# Nanobody mutants against a Chitinophaga DUF4251 protein

Target, a DUF4251 domain-containing protein from Chitinophaga: MKQLLLTTLMGVFSLTTLAQQKTNLAKLQFDELAAKVLQGITGVRQGKLYDLPNMLSYGIDNKGVLLFDRYAPPHVELLAYNEKVAGFGFRIMSYAFQQEIKDYLEDHYALKLADSSRWGKQYTYADSQVTINFQAVPETDFKQGRSGYLDIKTSTLTKAIAVQEEKYKKVHR

Starting nanobody: QVQLQESGGGLVQAGGSLRLSCAASGNFTLINYMGWYRQAPGKEREFVAAIYLFGETDYADSVKGRFTISRDNAKNTVYLQMNSLKPEDTAVYYCASGNGKYWGQGTQVTVSS

The site spans several target strands and their flanking loops. The binder's CDR2 lies near target E77, R91 and Y149, CDR3 reaches target D115 and Q135, and framework residues cover target W119 and R146. Numbering is sequential along each chain, with no antibody scheme applied.

All structures and binding effects here are computed, and none has been measured. Every mutation is in the binder, and each mutant is built on and compared with the incumbent, the best design so far.

## The loops around target Q135, R146 and Y149

Y52T is predicted to bind far worse than the starting design. In CDR2, Y52 rests against target R91 and Y149 and hydrogen-bonds to the target's S147 backbone. The mutant has no reliable pose, which suggests that this design depends on the reach of the tyrosine.

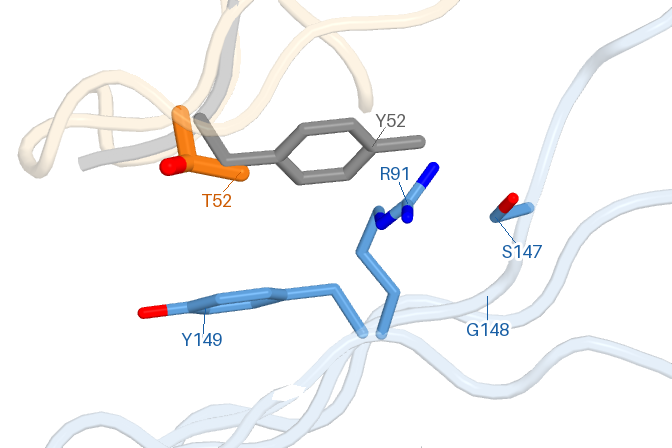
Y52T overlaid on the earlier pose near target R91, S147 and Y149, with the old side chain gray, the new one orange and target residues blue. Dashes in these pictures mark polar contacts in a single prediction; only those that persist from model to model count as bonds in the text.

N32F, in CDR1, is greatly inferior by the score. N32 only grazes target Q122, N133, Q135 and Y149. The model cannot place the mutant with confidence, and those faint contacts do not explain why.

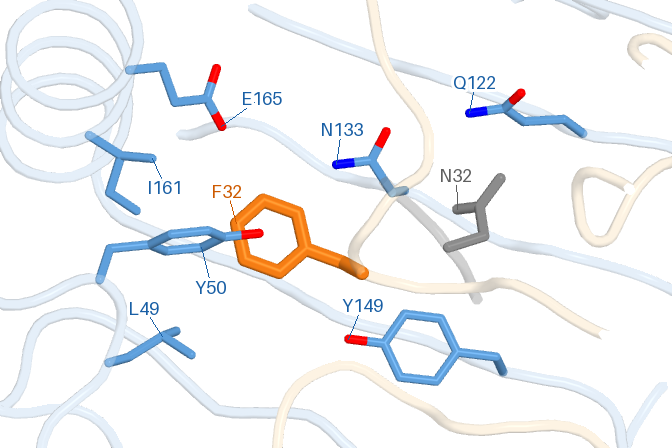
N32F overlaid on the earlier pose near target Q122, N133 and Y149.

With Y52L, the nanobody is predicted to bind much worse, and its placement is uncertain. Leucine offers hydrophobic bulk but cannot hydrogen-bond to the target's S147 backbone. As with threonine, the loss of the ring or its hydroxyl seems costly in these surroundings.

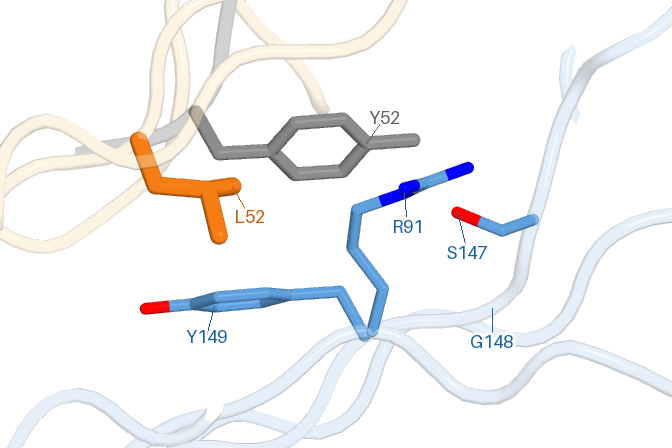
Y52L with target R91, S147 and Y149.

G100L is far inferior by the score and yields no dependable pose. G100, in CDR3, just brushes target S117 and W119. Glycine may allow a backbone turn or a close approach that a larger residue prevents.

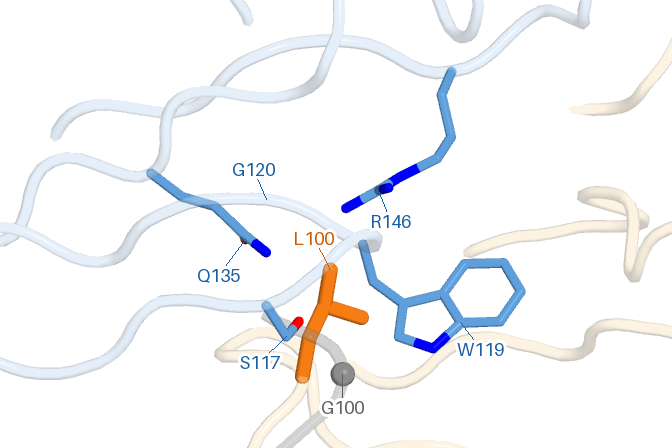
G100L with target S117, W119 and G120.

T57H with G98S leaves predicted binding about the same. In CDR2, position 57 keeps its hydrogen bond to target R91, which uses the binder's backbone and so needs no particular side chain. In CDR3, S98 loses the backbone bonds that G98 makes to target Q135 and R146. New packing of binder F28 on target Y168 and binder Y33 on target Y149 may compensate. The starting design remains the incumbent.

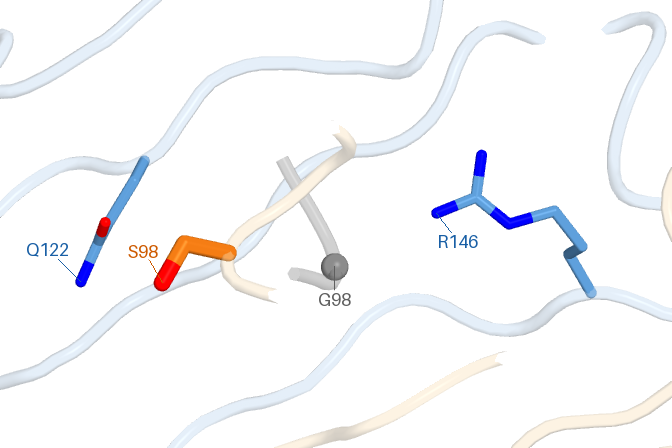
G98S with target Q122 and R146.

Y33N is predicted to bind far worse. The CDR1 tyrosine lies against target Q135 and hydrogen-bonds to target R146, whereas the mutant finds no convincing pose. Asparagine is polar too, but may be too short to take over these roles with the neighboring residues unchanged.

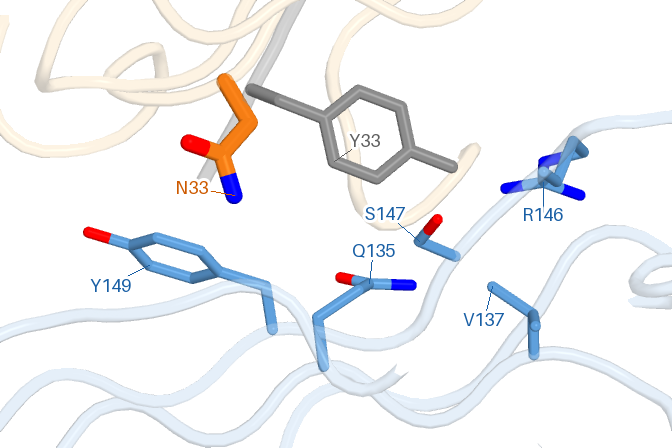
Y33N overlaid on the earlier pose near target Q135, R146 and Y149.

The combination T29V, Y59W and G98I is much inferior by the score. In the incumbent, T29 contacts target E165, Y59 skims target G145, and G98 bonds to target Q135 and R146. A branched hydrophobic residue could fit poorly at 98, but with no trustworthy pose and three changes, the cause stays open.

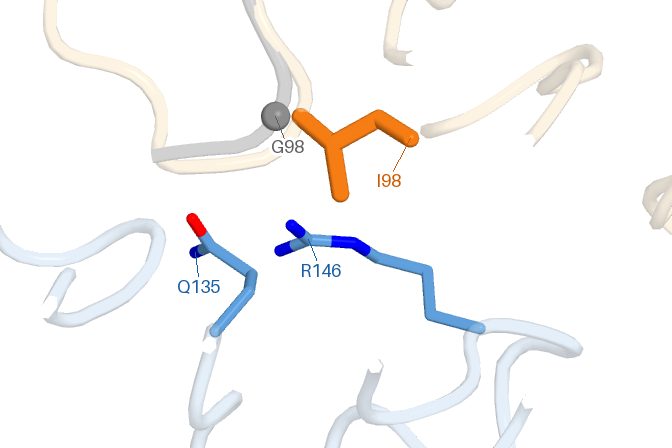
G98I overlaid on the earlier pose near target Q135 and R146.

## The CDR2 tip and the target strands

L53S is predicted to bind better and becomes the incumbent. L53 packs against target L49 and Y50, while serine makes only light contact with target L49 and Y149. Next door, binder F54 gains target H75 and lets go of target L79 and G89. The smaller, polar residue may let the loop settle more comfortably, though the contacts alone do not account for the gain.

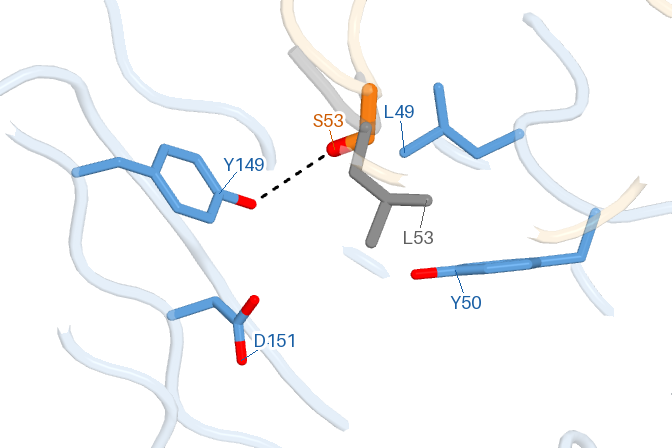
L53S with target L49, Y50, Y149 and D151.

S53T is about level by the score, so serine stays. Threonine sits loosely by target Y50, Y149 and D151. Binder F54 trades target H75 for L79 and G89 again, and binder A74 meets target Y168. Either small hydroxyl side chain appears to suit position 53.

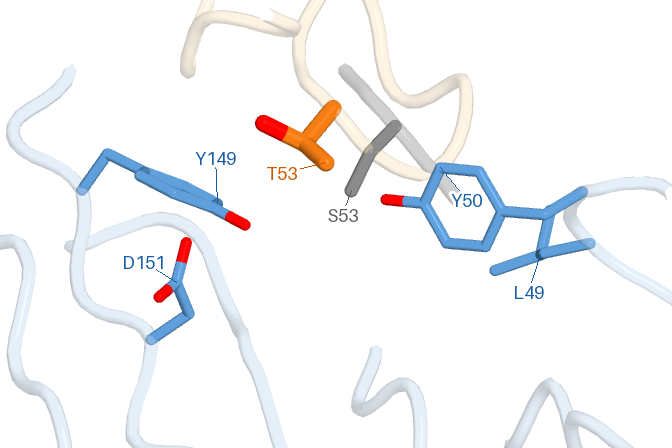
S53T with target L49, Y50, Y149 and D151.

F54R is predicted to bind about as well as the incumbent, but in a different pose, and is not kept. F54 lies against target H75, E77, F90 and Y149, whereas R54 ends up near the like-charged target K169. Because the binder has moved, the tie does not show that arginine fits the phenylalanine's site.

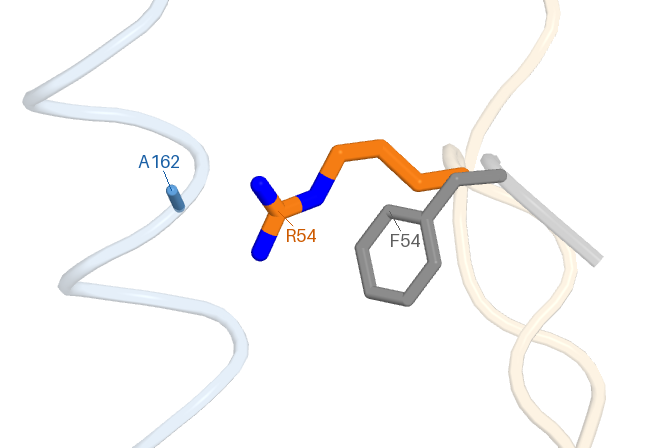
F54R near target A162, with the old binder overlaid on the new pose.

E56F is superior by the score and is carried forward. E56 contacts target H75 and forms a salt bridge with target R91. Phenylalanine gives up the charge pair but keeps both neighbors and extends across target V76, E77, G89, F90 and Y149. A flat ring can cover backbone and the nonpolar parts of polar side chains, which is probably worth more here than the salt bridge. Binder S53 also gains a hydrogen bond to target D151, F54 shifts toward target L79 and F88, and binder Y52 stops packing on target R91.

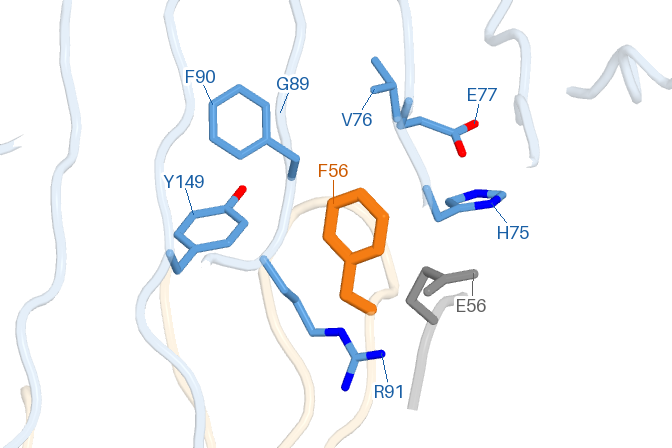
E56F with target H75, E77, F90, R91 and Y149.

## CDR1 and CDR2 along the target face

T29S with Y52T is predicted to bind better, and the pair enters the incumbent. T29 has no stable contact at this stage, and S29 only brushes target Q122. T52 still packs on target Y149 but loses the bond to the target's S147 backbone. Binder F28 gains target E165, and binder S53 switches its hydrogen bonding from target Y149 and D151 to Y50.

Neither mutation can take sole credit, but the contrast with Y52T in the starting design is instructive. With binder F56 now covering target R91, the large ring at 52 may have become dispensable.

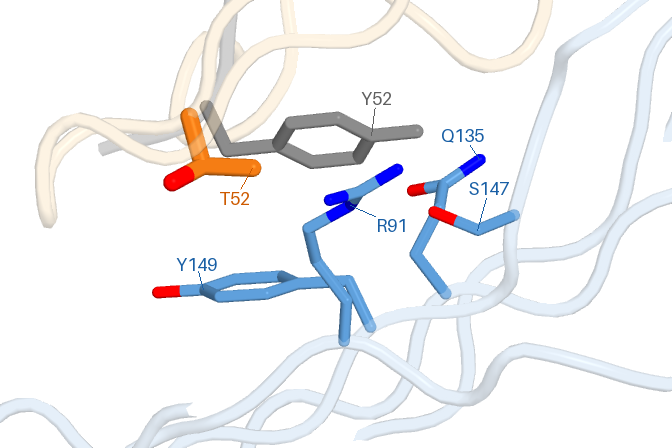
Y52T with target R91, Q135, S147 and Y149.

Together, F28R, D58S and G100Q are predicted to bind far worse, with no well-defined pose. F28 rests on target E165 and K169, and arginine could repel that lysine. D58 makes a salt bridge with target R91 and hydrogen-bonds to both the side chain and backbone of target S147, a network serine is unlikely to reproduce. G100Q again replaces the glycine beside target S117. Any of these could be responsible.

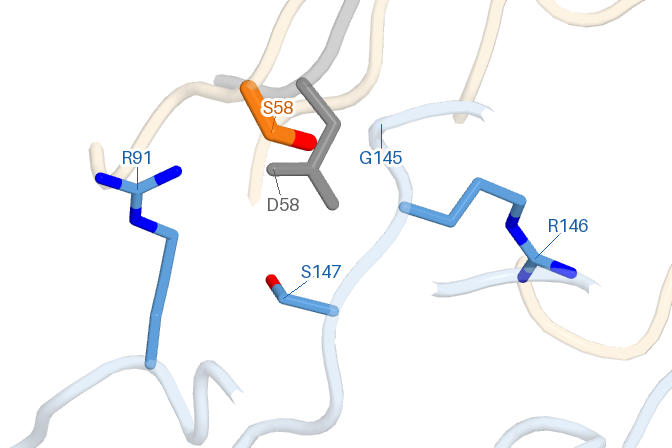
D58S with target R91, G145, R146 and S147.

F56Y with T57I is inferior by the score. Y56 keeps the ring's packing and adds hydrogen bonds to target H75 and the backbone of target E77 and G89. Position 57 hardly engages target R91 either way. The new bonds may not repay the cost of stripping water from a hydroxyl, although the isoleucine could also be at fault.

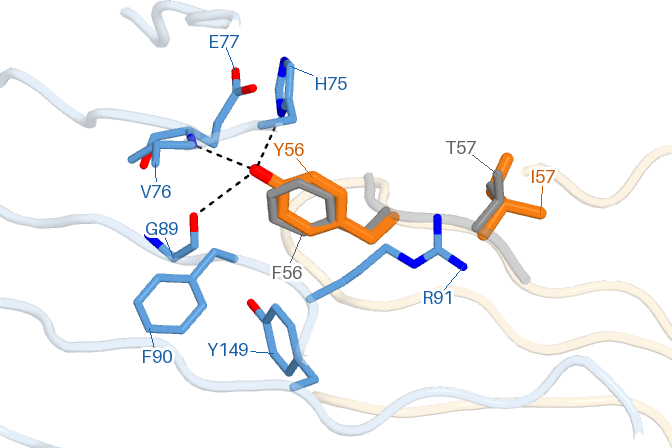
F56Y and T57I with target H75, E77, G89 and R91.

N32F, made on the present incumbent, leaves predicted binding essentially unchanged and is not adopted. N32 contacts target N133, and the ring extends this to target Q122, F134, Q135 and Y149. A mutation that was disruptive in the starting design is now accommodated, perhaps because the loops sit differently, yet its broader contact brings no gain.

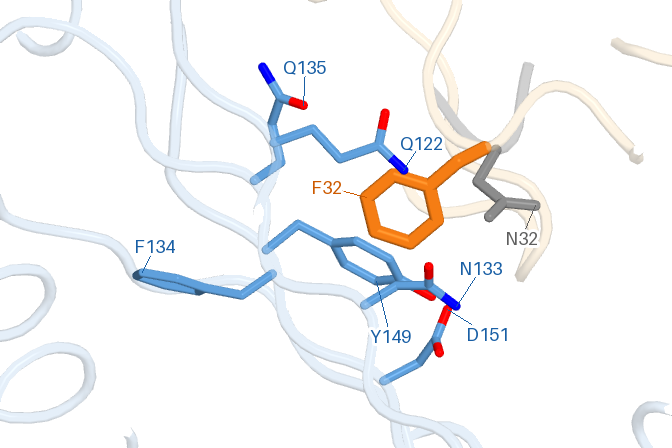
N32F with target Q122, N133, F134, Q135 and Y149.

G26E with F56Y is predicted to bind much worse. The backbone hydrogen bond from CDR1's G26 to target K169 disappears, and the glutamate finds no lasting partner. Y56 again bonds to the backbone of target E77 and G89. Binder F28 loses target E165, and binder S53 and N73 lose target Y50, despite new backbone bonds elsewhere. Both mutants carrying Y56 fall behind, though neither isolates it.

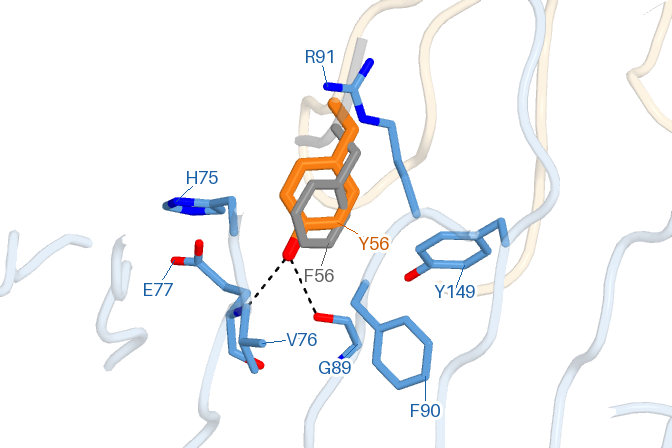
F56Y with target H75, E77, G89 and R91.

## The target Q135 and E77 surfaces

The mutant with Y33S, G98N and N99L is superior by the score and replaces the incumbent. S33 hydrogen-bonds to target Q135, giving up the tyrosine's packing there and its bond to target R146. Position 98 stays marginal, its light contact moving from target Q135 to D115. L99 keeps the backbone bond to target S117 and exchanges a hydrogen bond to target Q135 for packing across target G120, K121, Q122 and Q135. Binder K101 gains a salt bridge with target D115.

Plausibly, leucine covers the strand surface while serine takes over as the polar partner of target Q135. That could explain why a small residue at 33 works here when Y33N alone does not, but the contributions cannot be separated.

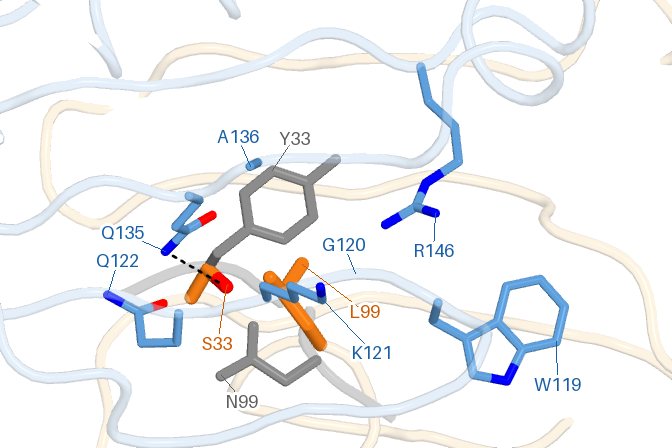
N99L and Y33S with target G120, K121, Q122, Q135 and R146.

N32D, F54Y and Y59R together are far inferior by the score, and the pose becomes unreliable. N32D puts a charge where asparagine meets target Q122 and N133. F54Y adds a hydroxyl to a ring surrounded by target L49, E77, L79, F88, G89, Y149, D151 and K153. Y59R brings a positive charge to a position that only skirts target Q144 and G145. Burying a charge or hydroxyl could be costly, but no single cause is established.

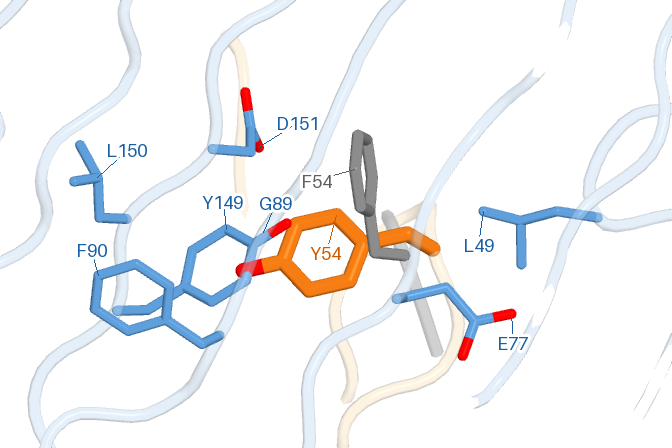
F54Y overlaid on the earlier pose near target L49, E77, G89, Y149 and D151.

## What this target wants from a binder

The best design carries T29S, Y33S, Y52T, L53S, E56F, G98N and N99L. It has a confidently modelled interface and is predicted to bind far better than the start.

Final nanobody: QVQLQESGGGLVQAGGSLRLSCAASGNFSLINSMGWYRQAPGKEREFVAAITSFGFTDYADSVKGRFTISRDNAKNTVYLQMNSLKPEDTAVYYCASNLGKYWGQGTQVTVSS

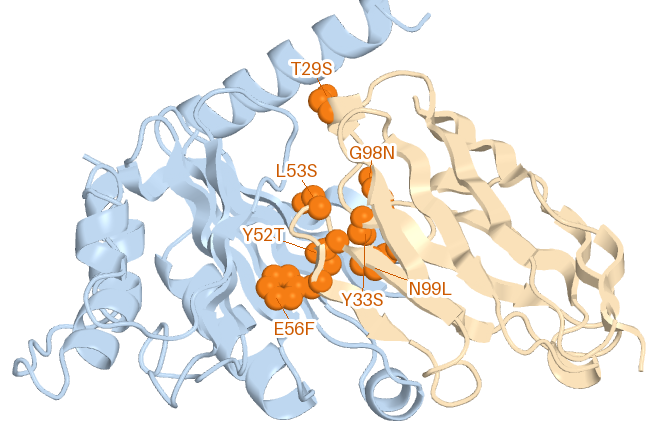
The final complex, with the target pale blue, the binder pale orange and side chains that differ from the start as orange spheres.

The predictions favor phenylalanines at binder positions 54 and 56, covering the target strands around E77, G89 and Y149, with a small hydroxyl residue at 53. Beside them, binder D58 supplies the charge and hydrogen bonds for target R91 and S147. Across the site, the favored combination is a hydrophobic L99 against target G120 to Q122 and a small polar S33 for target Q135, with binder K101 pairing with target D115.

Around this core, binder G26 and F28 meet the target helix bearing K169. Framework residues Y37, R45 and W103 cover target W119, and binder F47 rests on target R146. These framework contacts are not tested by mutation.

The predictions argue against replacing binder G100 with a large residue. Less firmly, since companion mutations cloud the results, they argue against tyrosine at 54 or 56, isoleucine at 98, and the loss of G26, F28 or D58. Shrinking the tyrosines at 33 and 52 is favored only alongside other changes, so a substitution is best judged in the design that will carry it.